Q: The target is an HPr domain-containing protein from Fictibacillus: MKNISSRSYSANGKITAAKAMSILKTAHKYKNKVFISREGMTLPAQQLASLVSFFLTLKEGESFLVIAEGRDADAFLDHLHHQFQ

The starting binder is a nanobody, numbered sequentially along its chain: QVQLQESGGGLVQAGGSLRLSCAASGSTFSIVIMGWYRQAPGKEREFVAGILRNGYPLYADSVKGRFTISRDNAKNTVYLQMNSLKPEDTAVYYCAVHALVEPRGGGGVLDSKQYWGQGTQVTVSS

In silico complex, binder last:
Amino acid sequence: MKNISSRSYSANGKITAAKAMSILKTAHKYKNKVFISREGMTLPAQQLASLVSFFLTLKEGESFLVIAEGRDADAFLDHLHHQFQ
Amino acid sequence: QVQLQESGGGLVQAGGSLRLSCAASGSTFSIVIMGWYRQAPGKEREFVAGILRNGYPLYADSVKGRFTISRDNAKNTVYLQMNSLKPEDTAVYYCAVHALVEPRGGGGVLDSKQYWGQGTQVTVSS
């Protein structure tokens, strides 16, 4: 089944370049189209520099959305969630 | 809860155009994605197009360049303009919205839940 799924997170001081790398690594493993989004900005999770810039400009407590499209969208989100714990 | 009302389906000849509409009501402030799925006879339901609250569109590869999704946030309504229609586009089209409703553990993490319309038939004849 081809699907789209999403999960919202609140920004905190723990969002780092390591998290951006985890998103890229996980996206490659599951072969999904992955996007990250917040008010006024959405970008594909394809390049590390863009993801790092996204997270560095987040305000404390700001919500952002991780969006996955593809057959394994739910599995991608669950795997990423475990990596964020 | 979110309620969805679809309109705009019908019969059209190949090469023609059709516009679908879907209005959401109820707890609409939590909606983060509005969009469309479709299901042809004997096939699994598949994603067609979606649009984020900020207007960013997402398209399945099979419809990219032919379909355009848009939304009117004031009316909580999503539109799908379908151009250059092919017989392969024949399906029941379902409006779907993704709303943030369920906490996932602690730490400010929310899962989305999908709400579905009843579907509208689109038939493209040769």

A: All structures and outcomes here come from computed models, not from binding measurements.

Q: What does Ser112Thr, in the binder's CDR3, do?

A: It is predicted to be strongly deleterious. Ser112 hydrogen-bonds to the backbone and side chain of target Ser6, while the mutant has no reliable docking arrangement. Threonine keeps the hydroxyl, so its extra methyl group may be hard to accommodate.

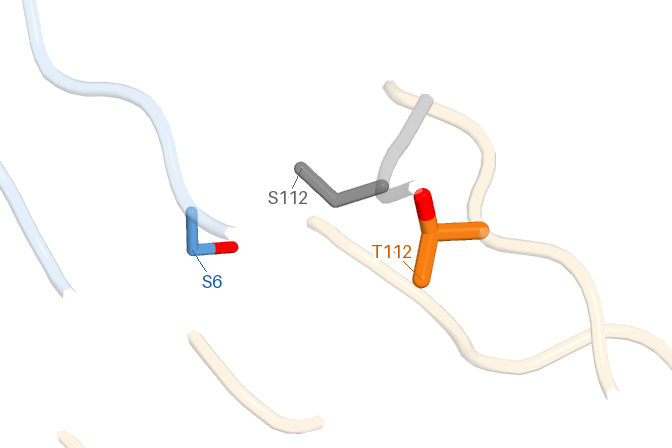
Ser112Thr overlaid on the earlier pose near target Ser6, with the old side chain gray, the new one orange and target residues blue. Only one of the repeated predictions is pictured each time, with dashes for its possible hydrogen bonds; the description keeps to bonds found in a majority of the models.

Q: And Leu110Gly, in the same loop?

A: This mutant ranks far worse and cannot be placed with confidence. Leu110 makes a backbone-to-backbone hydrogen bond with target Ser8. Glycine could make it too, but its flexibility probably loosens this stretch of the loop.

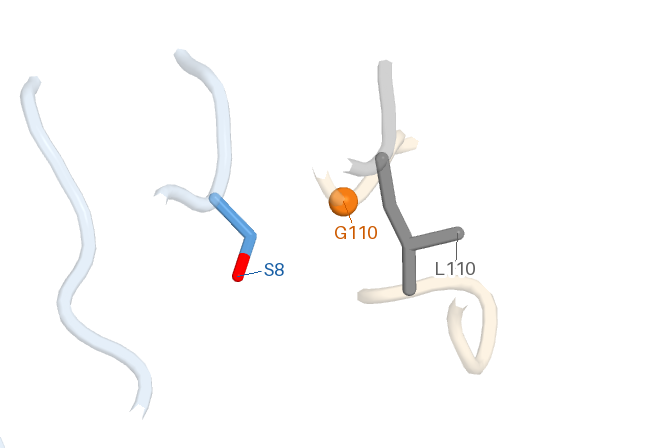
Leu110Gly beside target Ser8.

Q: How does Leu58Ile fare in CDR2?

A: It outperforms the start in silico and becomes the incumbent. Leucine rests against target Phe35; isoleucine keeps that contact and adds target Ile4 and Glu69. Branching nearer the backbone seems to suit this largely nonpolar patch.

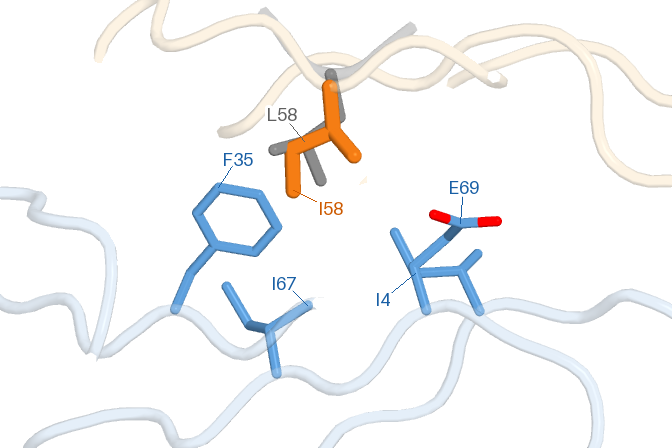
Leu58Ile with target Ile4, Phe35, Ile67 and Glu69.

Q: What about Val32Ser in CDR1?

A: It is predicted to be beneficial and is carried forward. Valine packs against target Leu65, whereas serine only grazes Leu65 and Ser6. Binder Ile33 gains contact with target Ile4, but hydrogen bonds from binder Gly108 to target Ser10 and from binder Ser112 to the target Ser6 side chain disappear. These mixed changes do not clearly explain the gain.

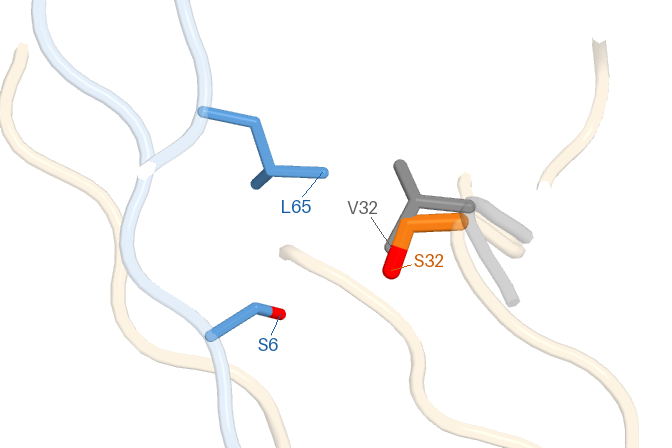
Val32Ser with target Ser6 and Leu65.

Q: What happens with Gly107Pro/Gly108Leu in CDR3?

A: The pair underperforms the incumbent badly in silico. Both glycines only brush the target around Ser10. Pro107 makes no lasting contact, while Leu108 packs against Ser10 and hydrogen-bonds to its backbone. The loop may need flexibility more than added contact, though neither replacement can be singled out.

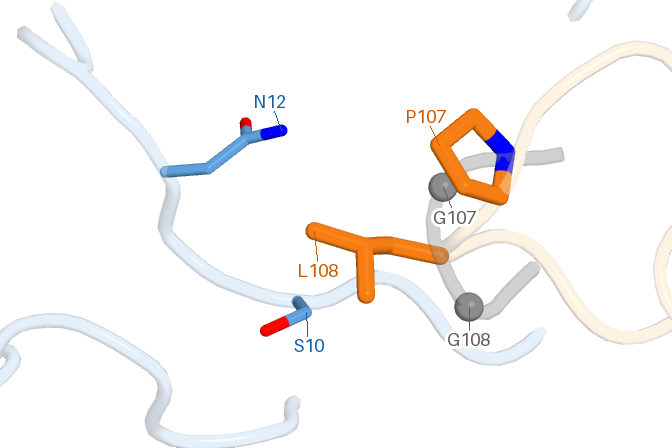
Gly107Pro/Gly108Leu near target Ser10 and Asn12.

Q: And Leu52Ser/Ser112Leu, spanning CDR2 and CDR3?

A: It ranks far worse, with no dependable model of the complex. Serine is too small to reproduce Leu52's packing on target Thr42 and Ile67, and leucine lacks the hydroxyl that Ser112 offers the backbone of target Ser6. Either could be responsible.

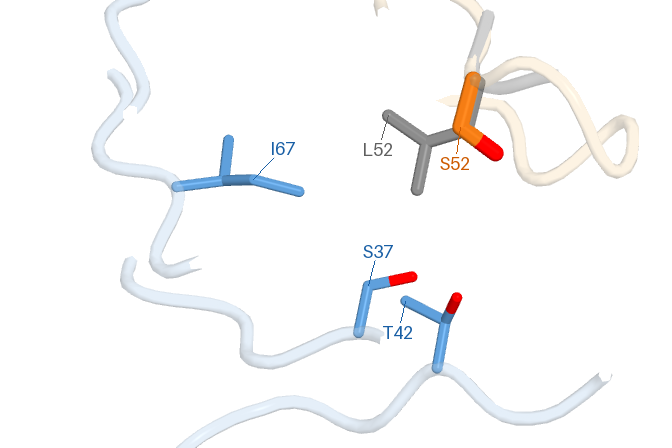
Leu52Ser overlaid on the earlier pose, with target Ser37, Thr42 and Ile67.

Q: How does Ile33Phe/Gly108Ser, in CDR1 and CDR3, compare?

A: The combination is predicted to be highly deleterious, and its placement is uncertain. Ile33 sits against target Ile4, where an aromatic ring might not fit. Gly108 skims target Ser8, Tyr9 and Ser10, and serine may restrict its backbone. The two effects cannot be separated.

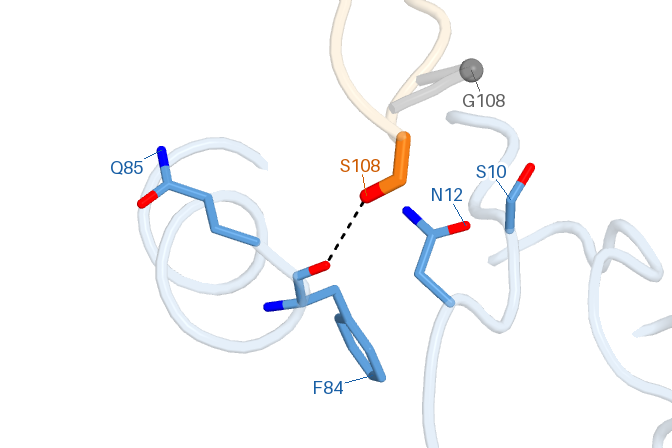
Gly108Ser with target Ser10, Asn12, Phe84 and Gln85.

Q: What does Gly108Thr do alone?

A: It ranks worse than the incumbent. Thr108 turns a glancing contact into a backbone hydrogen bond with target Ser10, but binder Arg104 loses its packing on target His81. A side chain here may reshape the loop at another contact's expense.

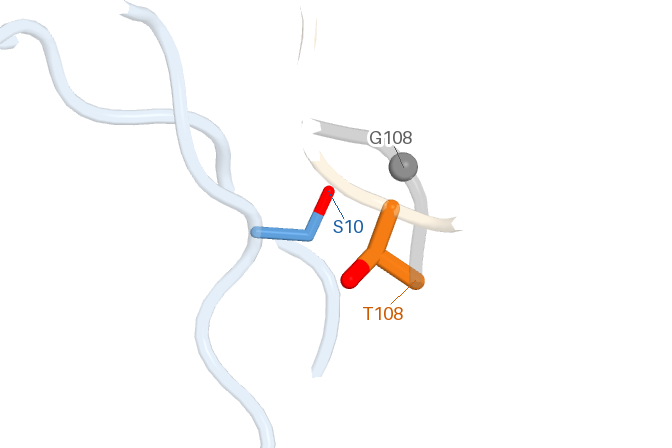
Gly108Thr beside target Ser10.

Q: What about Tyr56Phe/His98Asn, in CDR2 and CDR3?

A: This mutant outperforms the incumbent in silico and replaces it. Phe56 keeps tyrosine's packing on target Phe35 and Thr42, so the hydroxyl looks dispensable. His98 packs on target Ile4 and hydrogen-bonds to its backbone; Asn98 instead bonds to the backbone and side chain of target Ser6. Binder Ser32 also gains packing on target Leu65, and binder Leu100 on target Arg7. The amide plausibly suits this polar strand, but the credit belongs to the pair.

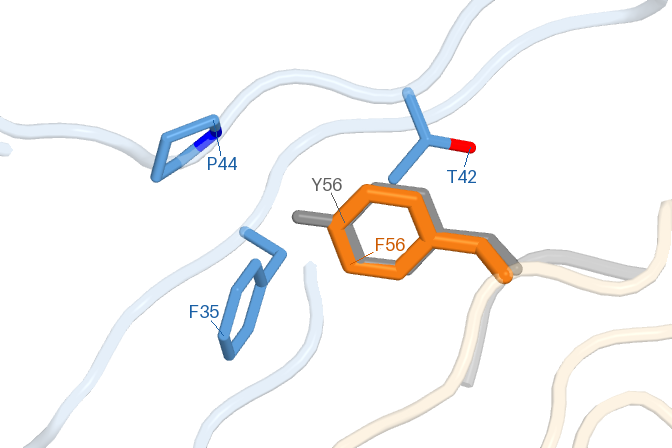
Tyr56Phe with target Phe35, Thr42 and Pro44.

Q: And Gln114His in CDR3?

A: It is predicted to be neutral, so the incumbent stays. Glutamine hardly reaches target Ile4, while histidine hydrogen-bonds to Ile4's backbone and to target Asn3. Binder Tyr37 also gains a bond to Asn3. The contacts do not show why these additions bring no advantage.

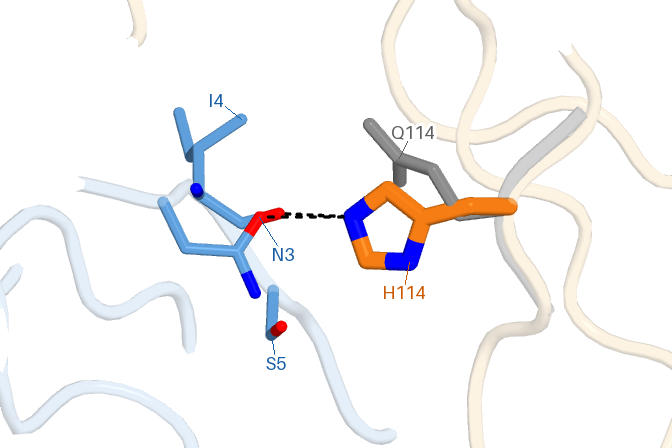
Gln114His with target Asn3, Ile4 and Ser5.

Q: How does Gly107Ala fare?

A: It ranks about level with the incumbent and is not kept. Glycine's faint contact with target Ser10 goes, while binder Gly108 regains its backbone bond to that residue. Position 107 seems to contribute little directly and to have room for a methyl group.

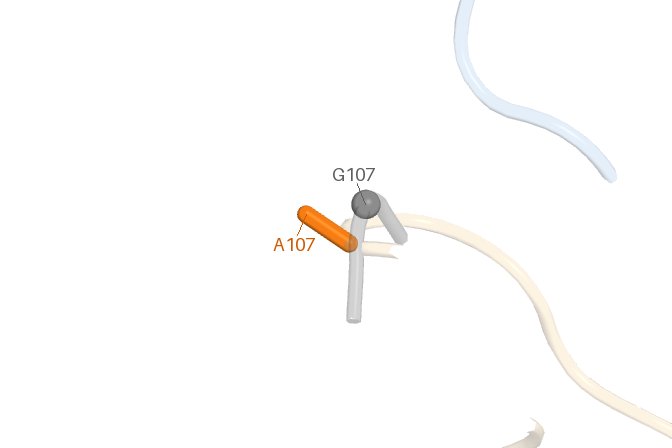
Gly107Ala, with no target residue close enough to be drawn.

Q: What does Ser112Ile do?

A: It underperforms severely in silico, leaving no trustworthy pose. In the incumbent, Ser112 hydrogen-bonds to target Ser5 and the backbone of Ser6. Isoleucine removes the hydroxyl and adds bulk. Together with the threonine result, this suggests a tight, polar site.

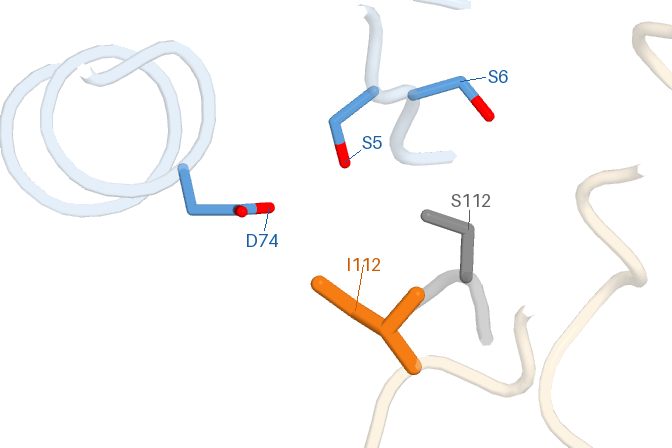
Ser112Ile overlaid on the earlier pose, with target Ser5, Ser6 and Asp74.

Q: And Val109Tyr, also in CDR3?

A: The replacement is predicted to be neutral and is set aside. Both side chains lie against target Arg7, Tyr9 and His81, so there appears to be space for a ring. Binder Leu110 gains packing on target Ser8, perhaps offset as binder Ser32 loses contacts with target Ser6 and Leu65, and binder Asn98 its bond to Ser6's backbone.

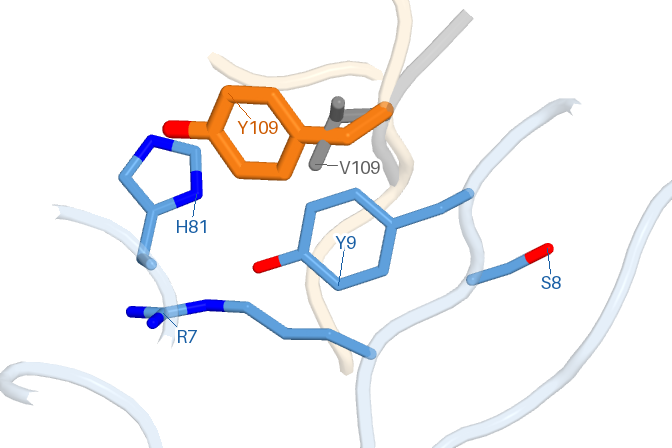
Val109Tyr with target Arg7, Ser8, Tyr9 and His81.

Q: What happens with Arg104Glu in that loop?

A: It ranks far worse. Despite the like charge of nearby target Arg7, Arg104 packs on Arg7 and His81 and forms a salt bridge with target Asp78. Glutamate holds no stable contact, perhaps because it is shorter and repelled by Asp78. Binder Ser32, Ile33 and Leu52 also lose packing on target Leu65, Ile67 and Thr42, respectively.

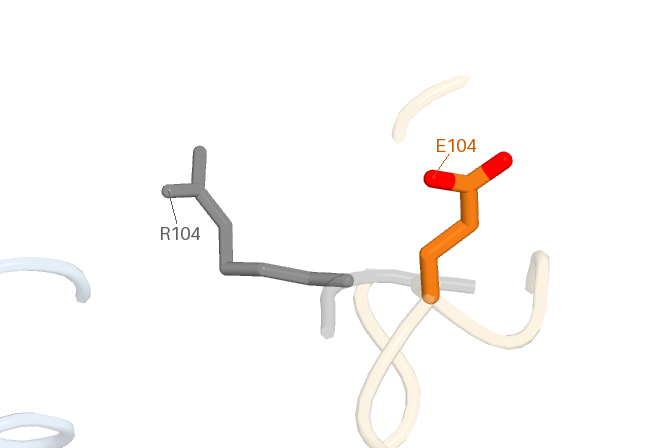
Arg104Glu, with the old binder overlaid on the new pose and no target residue close enough to be drawn.

Q: How about Asn54Arg/Asp111Gln, in CDR2 and CDR3?

A: This pair is predicted to be strongly deleterious. Position 54 trades a hydrogen bond with target Thr42 for packing and a salt bridge with target Glu39. Position 111 loses its salt bridge with target Arg7, which uncharged glutamine merely brushes. Binder Tyr37 and Gln114 gain bonds to target Asn3, but binder Ser32 and Ile33 lose contacts. The new salt bridge apparently does not compensate, though neither replacement is isolated.

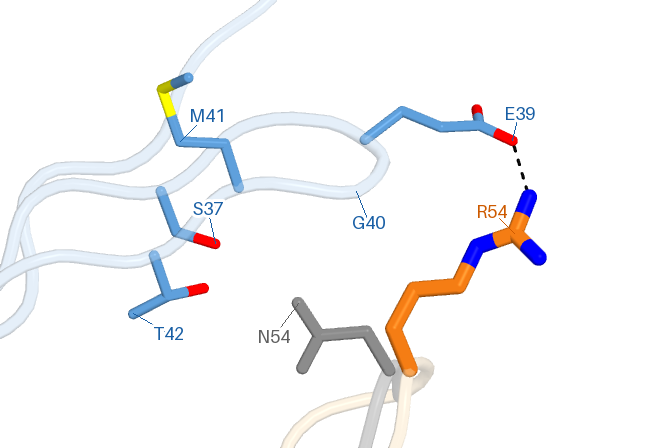
Asn54Arg with target Ser37, Glu39, Gly40, Met41 and Thr42.

Q: And Leu100Tyr/Ser112Tyr, both in CDR3?

A: It underperforms by a wide margin in silico. Tyr100 keeps leucine's packing on target Arg7 and Leu65, loses Ser8 and hydrogen-bonds to Ser6. Tyr112 gives up serine's bonds to target Ser5 and Ser6, reaching Arg7 and Asp74 instead. Binder Phe47 loses its backbone bond to target Lys2, and binder Ser32 and Ile33 lose packing. The rings may push the binder out of position, but their separate effects are unknown.

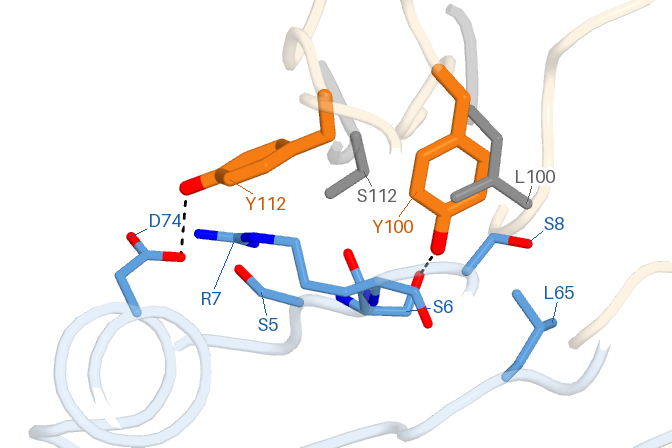
Leu100Tyr/Ser112Tyr with target Ser5, Ser6, Arg7, Ser8, Leu65 and Asp74.

Q: Which design comes out best overall?

A: Val32Ser/Tyr56Phe/Leu58Ile/His98Asn, which ranks far better than the start and has a confidently predicted interface. Its sequence is: QVQLQESGGGLVQAGGSLRLSCAASGSTFSISIMGWYRQAPGKEREFVAGILRNGFPIYADSVKGRFTISRDNAKNTVYLQMNSLKPEDTAVYYCAVNALVEPRGGGGVLDSKQYWGQGTQVTVSS

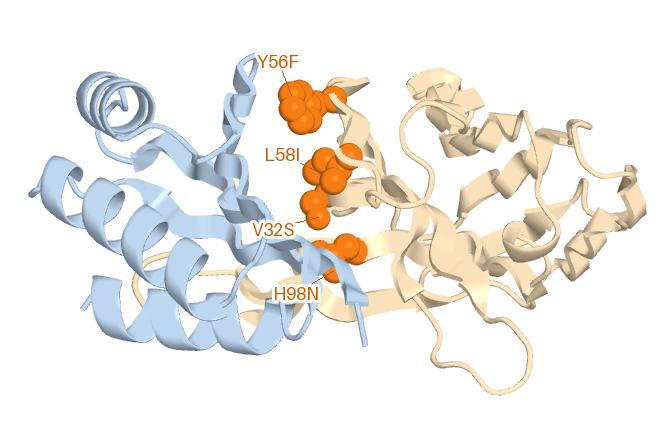
The final complex, with the target pale blue, the binder pale orange and side chains that differ from the start as orange spheres.

Q: What does this target want from a binder?

A: The predictions favor close hydrogen bonding along the target's first strand. Binder Ser112 engages Ser5 and Ser6, Asn98 and Ser32 also bond to Ser6, and the backbone of Leu110 pairs with Ser8. In the binder's framework, Tyr37 and Phe47 hold the strand's start.

They also favor nonpolar side chains at binder Ile33, Leu52, Phe56, Ile58 and Leu100, covering target Ile4, Phe35, Thr42, Leu65 and Ile67. Charge should be complementary, above all binder Arg104 with target Asp78; binder Asp111, Asp61 and Glu44 likewise meet target Arg7, Lys33 and Arg71. Binder positions 107, 109 and 114 tolerate some change.

The models argue against anything larger than serine at binder position 112, glycine at 110, a negative charge at 104 and, less sharply, replacing Gly108. Extra local contacts often bring no predicted benefit, especially when established ones are lost elsewhere.